A computed nanobody against the Francisellaceae protein BolA, mutation by mutation

We begin with two sequences. The target is the cell division protein BolA from Francisellaceae, possibly just one domain of it: MDSTTVADQIKTQILSKVEPQAIIEVIDETHKHVKHKSYTQGKYYFVLNINSQKLSTITKIQSHKQIFKAVEDLMPYIHALSIKIKPE
The binder is a nanobody of 121 residues, and this is the starting design: QVQLVESGGGSVQAGGSLRLSCAASGVTSRLVNMGWFRQAPGKQREFVAAIVVINGNTYYADSVKGRFTITRDNAKNTMYLQMDSLKPEDTAVYYCNANVIYSATEQKKYWGQGTQVTVSS

Predicted starting complex, target first:
Amino acid sequence: MDSTTVADQIKTQILSKVEPQAIIEVIDETHKHVKHKSYTQGKYYFVLNINSQKLSTITKIQSHKQIFKAVEDLMPYIHALSIKIKPE
Amino acid sequence: QVQLVESGGGSVQAGGSLRLSCAASGVTSRLVNMGWFRQAPGKQREFVAAIVVINGNTYYADSVKGRFTITRDNAKNTMYLQMDSLKPEDTAVYYCNANVIYSATEQKKYWGQGTQVTVSS
Repeated sequence: MDSTTVADQIKTQILSKVEPQAIIEVIDETHKHVKHKSYTQGKYYFVLNINSQKLSTITKIQSHKQIFKAVEDLMPYIHALSIKIKPE
Repeated sequence: QVQLVESGGGSVQAGGSLRLSCAASGVTSRLVNMGWFRQAPGKQREFVAAIVVINGNTYYADSVKGRFTITRDNAKNTMYLQMDSLKPEDTAVYYCNANVIYSATEQKKYWGQGTQVTVSS
């Protein structure tokens, strides 16, 4: 599954399972990591920028737990997921 | 252009019921969810309810749980809000919204014009 499709599915799962009112941007940064020893083709490095008042009012541990649960079926395609949450 | 048109607002006595409708047109990409917000005079717009298109999951503000029910007609791209046991505190302009995904990096929220709900004691 290519990175564009994985990124779309990450966005869709979070909006469907965690916070329907969020604004989400999924950025593929895999190109910054292709020379790393741990690099694996077909596994991607994503930055997840989330604007959500609801998620900003809970702890990072709670928000990350909800997000990782929502995308757990996509984890075989994800090498790293950097999550940044801001209020609206 | 995505357009959302609300209808069904009006005036009722406390304890009464109203049913709001929101018709969506011009949706050419993935509609992920639709929802309702409300704004009373002098207050910030607040979340009321949302429904996710692909799985039907619903979300409600604590203040309306058990009294309001959100549903959606997939065939018509129309969302409804059944409002029962209405209270004067529910008096507000109710706005529907829709969340549309265009790409991993592009998402837009669309808003309707609003419909007035007035609940008299």

Residues are numbered straight along each chain, so the nanobody numbers are not those of an antibody scheme. The structures here are predicted by computer, and each outcome is a computed score of the interface; nothing has been measured.

Now the site. On the target, one helix offers Ala7, Asp8, Lys11, Thr12 and Leu15. The chain then passes through Ser16, Lys17, Pro20, Gln21 and Ala22 into a strand running from Ile23 to Val26. It is a mixed surface, with charges, a greasy patch and exposed backbone.

The starting nanobody meets it with all three of its binding loops. In CDR1, Arg30 forms a salt bridge with the target's Asp8, Val32 lies against Leu15, and Asn33 hydrogen-bonds to the backbone of Pro20. In CDR2, Tyr59 reaches Pro20 and the backbone of Ser16 and Lys17. CDR3 runs along the helix and the strand. Each candidate below is compared with the working design, which at first is this one.

1. The first candidate carries two mutations, R30A in CDR1 and E106L in CDR3. It is a poorer predicted binder, and the working design stays. Arg30 had a salt bridge with the target's Asp8 and a hydrogen bond to Thr12, while Glu106 only grazed Lys11. Neither new side chain is placed reliably by the model. Alanine has no charge to offer Asp8, which probably matters, but the pair can't be separated here.

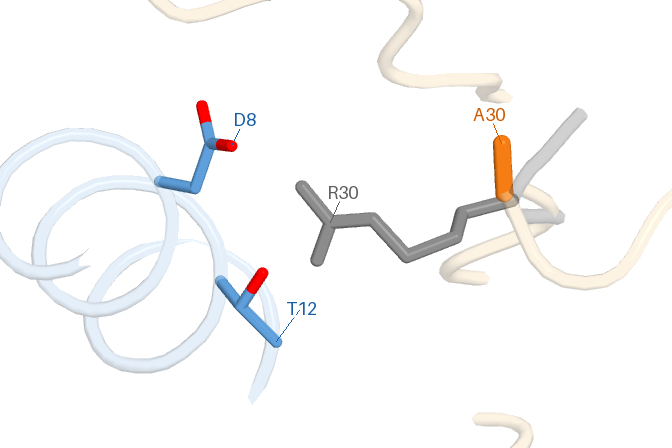
Close-up of R30A near target residues Asp8 and Thr12, with the old side chain in gray, the new one in orange and the target in blue. The close-ups each come from a single predicted structure, whose polar contacts are dashed; some don't hold up in repeat predictions, and the text doesn't count them.

2. Next is S103G, in CDR3. Computed binding goes down by a large margin, so Ser103 is kept. That serine uses its backbone, not its side chain, to hydrogen-bond with the target's Lys11. Glycine still has a backbone, but its position is no longer predicted with confidence. Perhaps glycine, the most flexible residue, holds this stretch of loop less firmly.

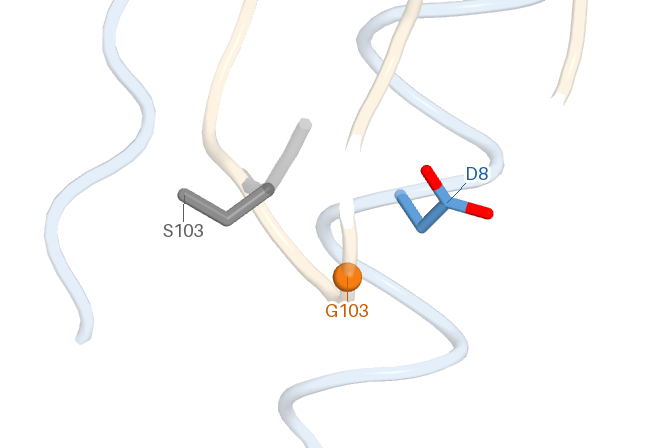
Close-up of S103G near target residue Asp8.

3. The third candidate is E106Y, on its own. The predicted effect is close to nil, and the working design is unchanged. Glu106 made only a marginal contact with the target's Lys11, and Tyr106 does the same. With so little contact before or after, this position seems to sit at the edge of the interface.

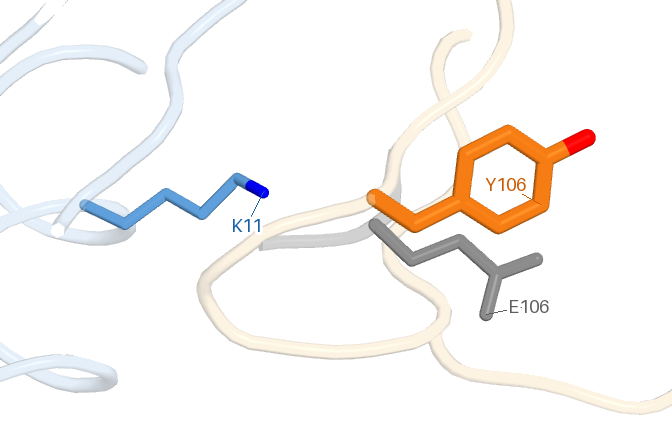
Close-up of E106Y near target residue Lys11.

4. We return to CDR1 with R30H. Predicted binding is weaker, and Arg30 stays. His30 rests against the target's Thr12, but the salt bridge with Asp8 is gone. Histidine is smaller than arginine and mostly uncharged at neutral pH, so it is likely a weaker partner for an acid.

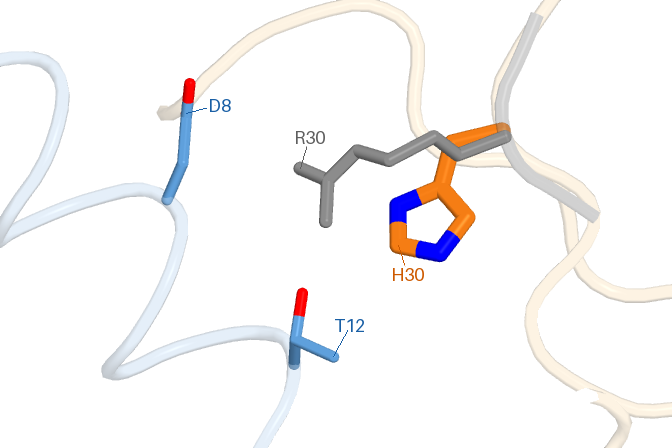
Close-up of R30H near target residues Asp8 and Thr12.

5. Now A104G, in the middle of CDR3. This is a poorer predicted binder, and Ala104 remains. Ala104 touches the target's Ala7, and its backbone hydrogen-bonds with Asp8, Lys11 and the backbone of Val26. Gly104 has no dependable placement in the model. The change removes only a methyl group, so the likely costs are that small contact and a less restrained backbone.

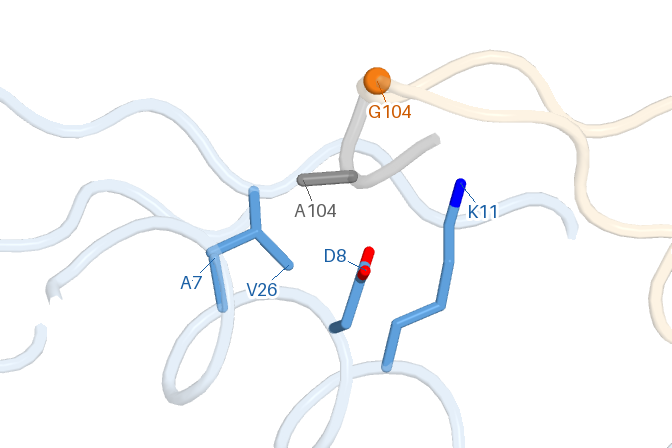
Close-up of A104G, laid onto the earlier design's pose, near target residues Ala7, Asp8, Lys11 and Val26.

6. The sixth candidate joins two CDR3 mutations, N99R/E106Q. Its computed binding falls steeply, and neither change is carried forward. The side chain of Asn99 hydrogen-bonds to the backbone of the target's Pro20; Glu106 is the marginal residue we have met. Both replacements are left without a trustworthy position. Arginine is much longer than asparagine and may not fit the same space, though this pair alone can't show which mutation does the harm.

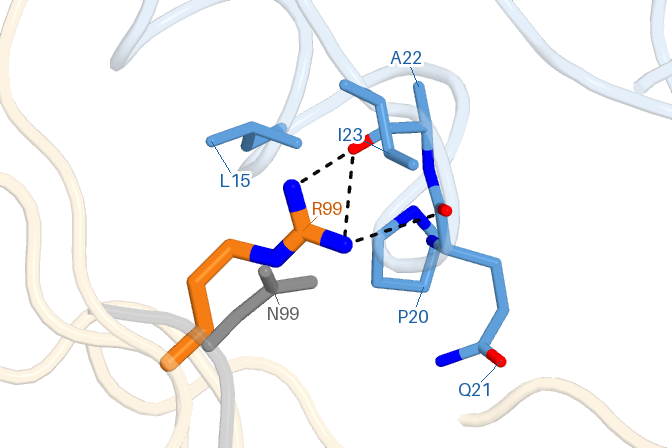
Close-up of N99R near target residues Leu15, Pro20, Gln21, Ala22 and Ile23.

7. Next comes I101Y, also in CDR3. Predicted binding is far weaker, and Ile101 is retained. The isoleucine nestles against the target's Leu15 and the side of Lys11. Tyr101 can't be placed with any confidence. A plausible reason is size: tyrosine is bulkier, and it brings a polar hydroxyl to a spot that had suited a compact, greasy side chain.

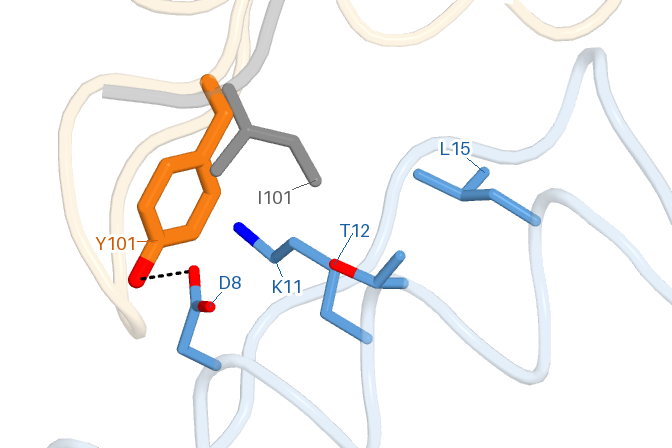
Close-up of I101Y near target residues Asp8, Lys11, Thr12 and Leu15.

8. Position 30 takes a third replacement, R30W. The predicted effect is strongly negative, and the working design holds. The salt bridge with the target's Asp8 and the hydrogen bond to Thr12 give way to a tryptophan whose position is uncertain. Tryptophan is large and aromatic but carries no positive charge, so it can't replace what arginine offers Asp8.

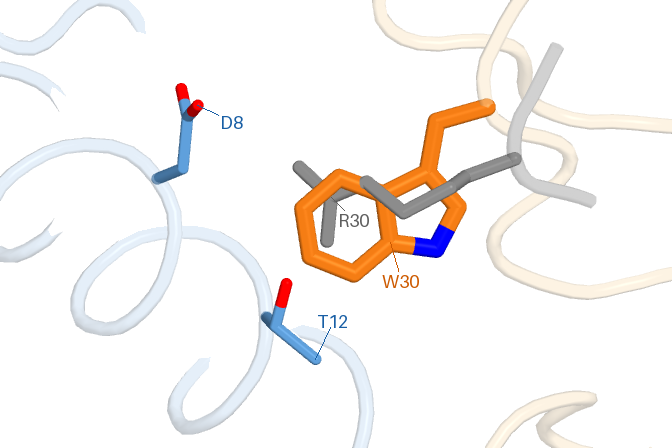
Close-up of R30W near target residues Asp8 and Thr12.

9. This candidate pairs N55D in CDR2 with A104G in CDR3. It is a much poorer predicted binder, and both positions revert. Asn55 had just a slight contact with the target's Ser16, while Ala104 had its contact with Ala7 and its backbone bonds along the helix and strand. Neither new residue is confidently positioned. A104G alone was already unfavorable; N55D may add to the loss, but it was never tried by itself.

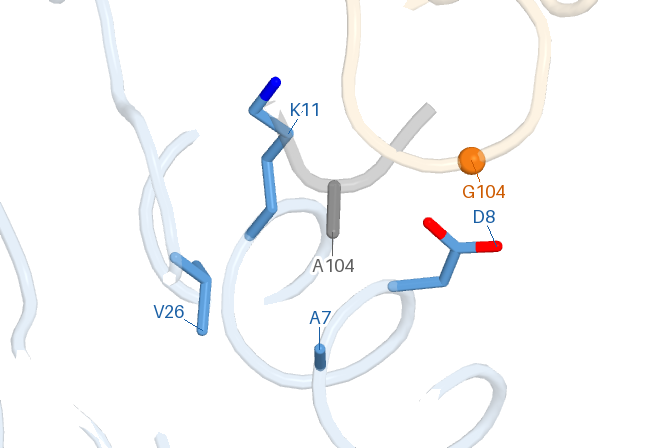
Close-up of A104G, laid onto the earlier design's pose, near target residues Ala7, Asp8, Lys11 and Val26.

10. At the same CDR3 position we now have A104E. Computed binding goes down, and Ala104 is kept. The alanine sits beside the target's Ala7 and Asp8, and the model gives no firm location for the glutamate. Glutamate is larger and negatively charged, which is probably a poor match for a spot next to an aspartate.

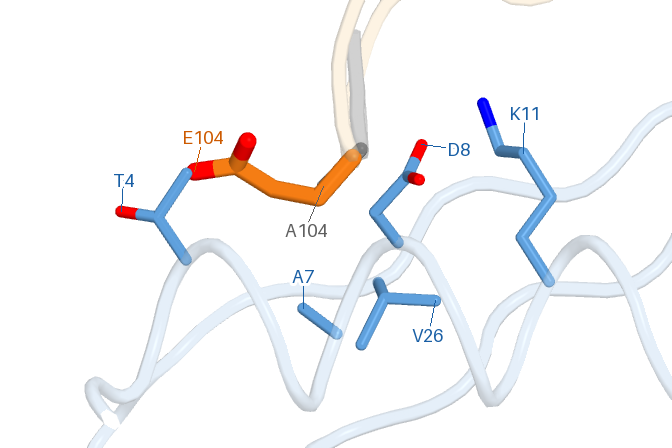
Close-up of A104E near target residues Thr4, Ala7, Asp8, Lys11 and Val26.

11. Then N99H, a single mutation in CDR3. Predicted binding is much weaker, so Asn99 stays. Its side chain had hydrogen-bonded to the backbone of the target's Pro20, and His99 has no reliable placement. Histidine is polar too, so polarity alone seems not to be enough; its larger ring may fit less well.

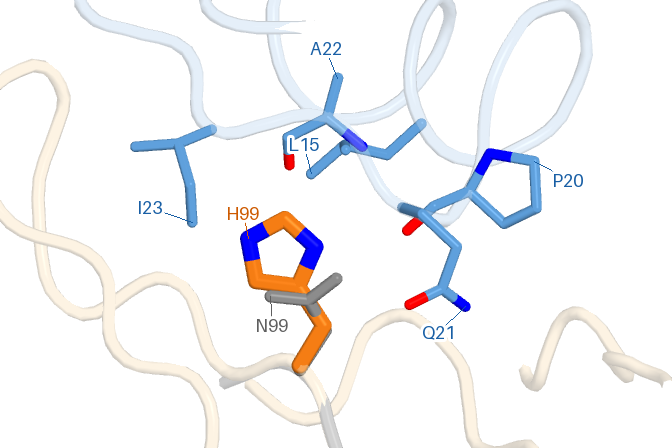
Close-up of N99H, laid onto the earlier design's pose, near target residues Leu15, Pro20, Gln21, Ala22 and Ile23.

12. Back in CDR1, the mutation is V32N. Predicted binding is stronger, and V32N joins the working design. Asn32 still lies against the target's Leu15, as Val32 did. Elsewhere, the binder's Asn57 gains a hydrogen bond to the backbone of Ser16 and Gln107 gains one to Lys11, while Ala50 loses its contact with Pro20. The gain may therefore come from these neighbors rather than from position 32 itself.

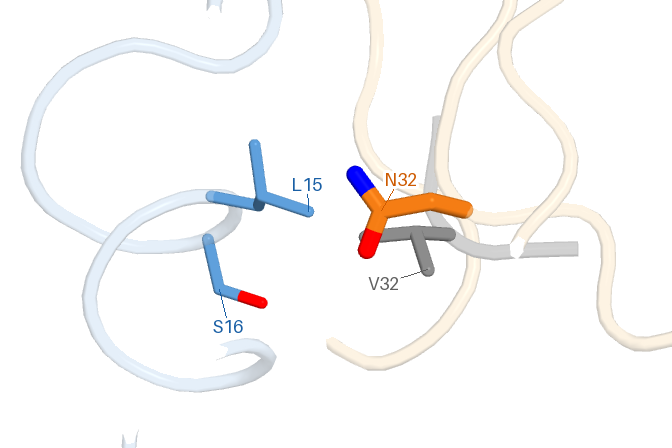
Close-up of V32N near target residues Leu15 and Ser16.

13. One residue along is N33S. This is a better predicted binder, and it too is carried forward, on top of V32N. Ser33 keeps the side-chain hydrogen bond to the backbone of the target's Pro20 but gives up the packing against that proline. The binder's Lys109 picks up a hydrogen bond to Gln21. It seems the smaller polar residue can do the essential job here.

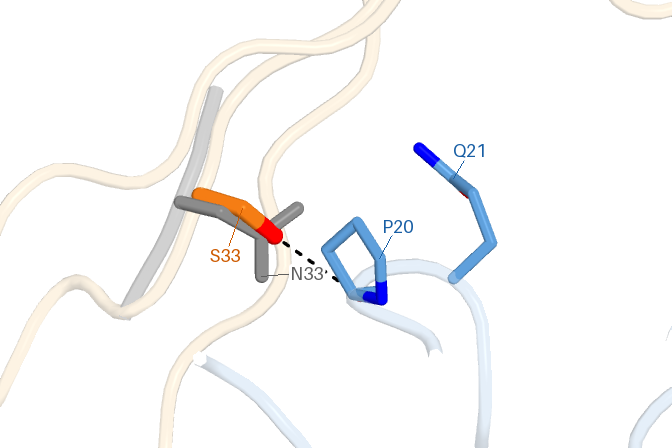
Close-up of N33S near target residues Pro20 and Gln21.

14. The next candidate combines two CDR3 mutations, N97S/A104E. Computed binding drops sharply, and neither is adopted. Ser97 keeps the hydrogen bond to the target's Gln21 that Asn97 had. Glu104 is placed this time, and it sits close to Asp8, negative beside negative, which likely counts against it. Ser33 and Asn32 gain contacts around Pro20 and Gln21, yet Arg30 loses its hydrogen bond to Thr12 and the backbone pairing of residue 104 with Val26 is gone.

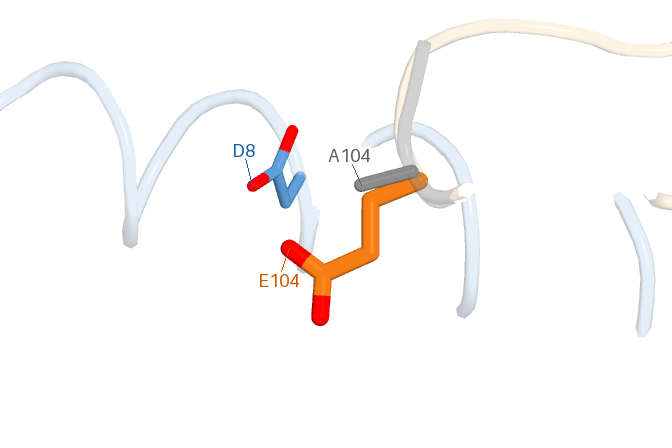
Close-up of A104E, with the old binder laid onto the new pose, near target residue Asp8.

15. In CDR2 we have Y59L. It is a poorer predicted binder, and Tyr59 remains. Both side chains rest on the target's Pro20, but with leucine the binder's Asn55 and Asn57 lose their hydrogen bonds to the backbone of Ser16, and Lys109 loses the one to Gln21. Leucine lacks the broad aromatic face of tyrosine, which may leave this edge less well held.

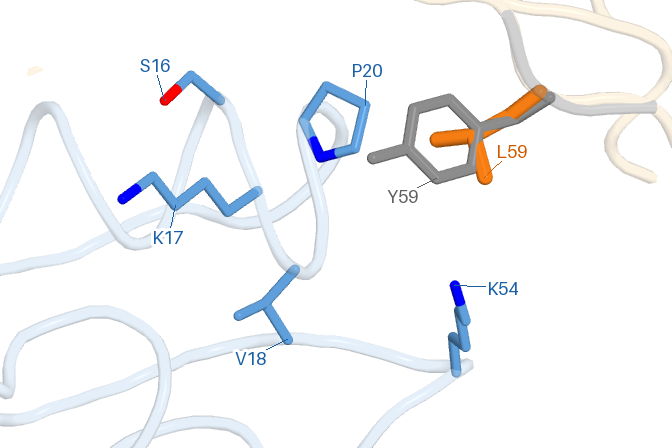
Close-up of Y59L near target residues Ser16, Lys17, Val18, Pro20 and Lys54.

16. Close by is N57T. The predicted effect is about neutral, and the working design keeps Asn57. Thr57 has no lasting contact with the target, and the hydrogen bonds from both Asn57 and Asn55 to the backbone of Ser16 disappear. The contacts alone would suggest a loss, and they don't explain why the computed result barely moves.

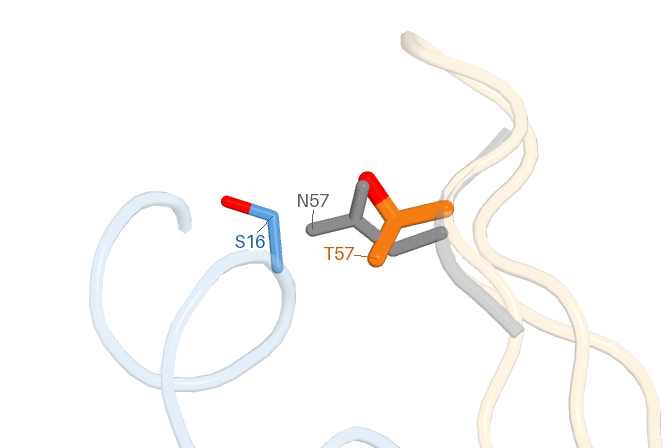
Close-up of N57T near target residue Ser16.

17. Here two mutations arrive together, Y59W in CDR2 and A104V in CDR3. Predicted binding is stronger, and both enter the working design. Trp59 touches the target's Lys17 as well as Pro20. Val104 reaches Asp8 as well as Ala7, and its backbone still bonds with Lys11 and Val26, though no longer with Asp8. Lys109 loses some contact with Gln21. Larger nonpolar surface at both places is a reasonable explanation, but the two were never tested apart.

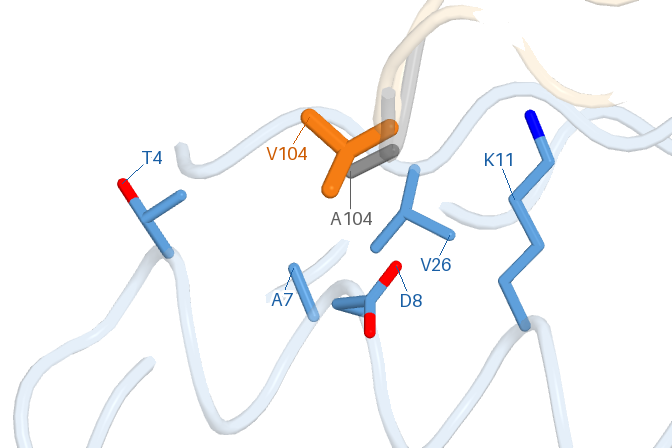
Close-up of A104V near target residues Thr4, Ala7, Asp8, Lys11 and Val26.

That last candidate is the overall best. It carries V32N, N33S, Y59W and A104V, and its computed binding is far better than that of the starting design. Its sequence is: QVQLVESGGGSVQAGGSLRLSCAASGVTSRLNSMGWFRQAPGKQREFVAAIVVINGNTWYADSVKGRFTITRDNAKNTMYLQMDSLKPEDTAVYYCNANVIYSVTEQKKYWGQGTQVTVSS

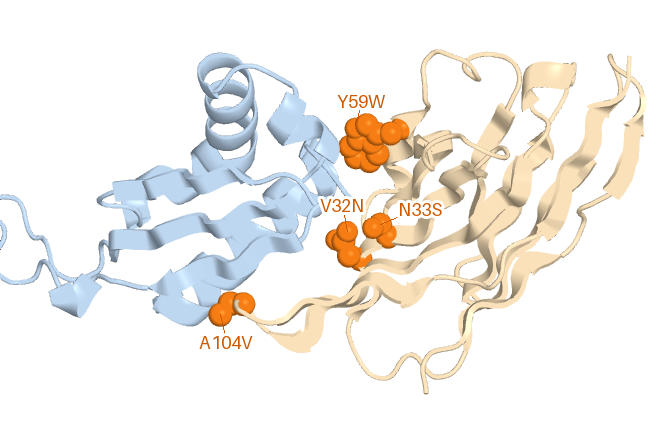
The whole final complex, with the target in pale blue, the binder in pale orange, and the side chains that differ from the start as orange spheres.

So what does this target want from a binder, as far as the predictions go? Opposite Asp8 they favor a positive charge: Arg30 outscores histidine and tryptophan, and alanine also did worse, though alongside a second mutation. Against Leu15 and Lys11 they favor the compact, greasy Ile101 over tyrosine.

Around Pro20, they favor side chains that can hydrogen-bond to the target's backbone without much bulk. Asn99 is preferred to histidine, and arginine fared badly in a pair. At position 33, serine improves on asparagine. At position 32, asparagine improves on valine while keeping the contact with Leu15.

At position 59 the predictions favor a broad aromatic residue, since leucine is worse than tyrosine. Tryptophan appears in the best design, but its own share is unknown. Position 104, beside Ala7 and Asp8, calls for a small or modest nonpolar side chain. Glycine and glutamate are both worse than alanine; valine did well, but only together with Trp59. Ser103 is best left alone, at least as far as glycine is concerned.

Positions 57 and 106 look more forgiving, with threonine and tyrosine respectively making little difference. What to avoid, then, is losing the positive charge at 30, placing a negative one at 104, putting glycine into the middle of CDR3, or crowding positions 99 and 101. All of this is what the computed models favor, and whether any of these nanobodies binds BolA is still unknown.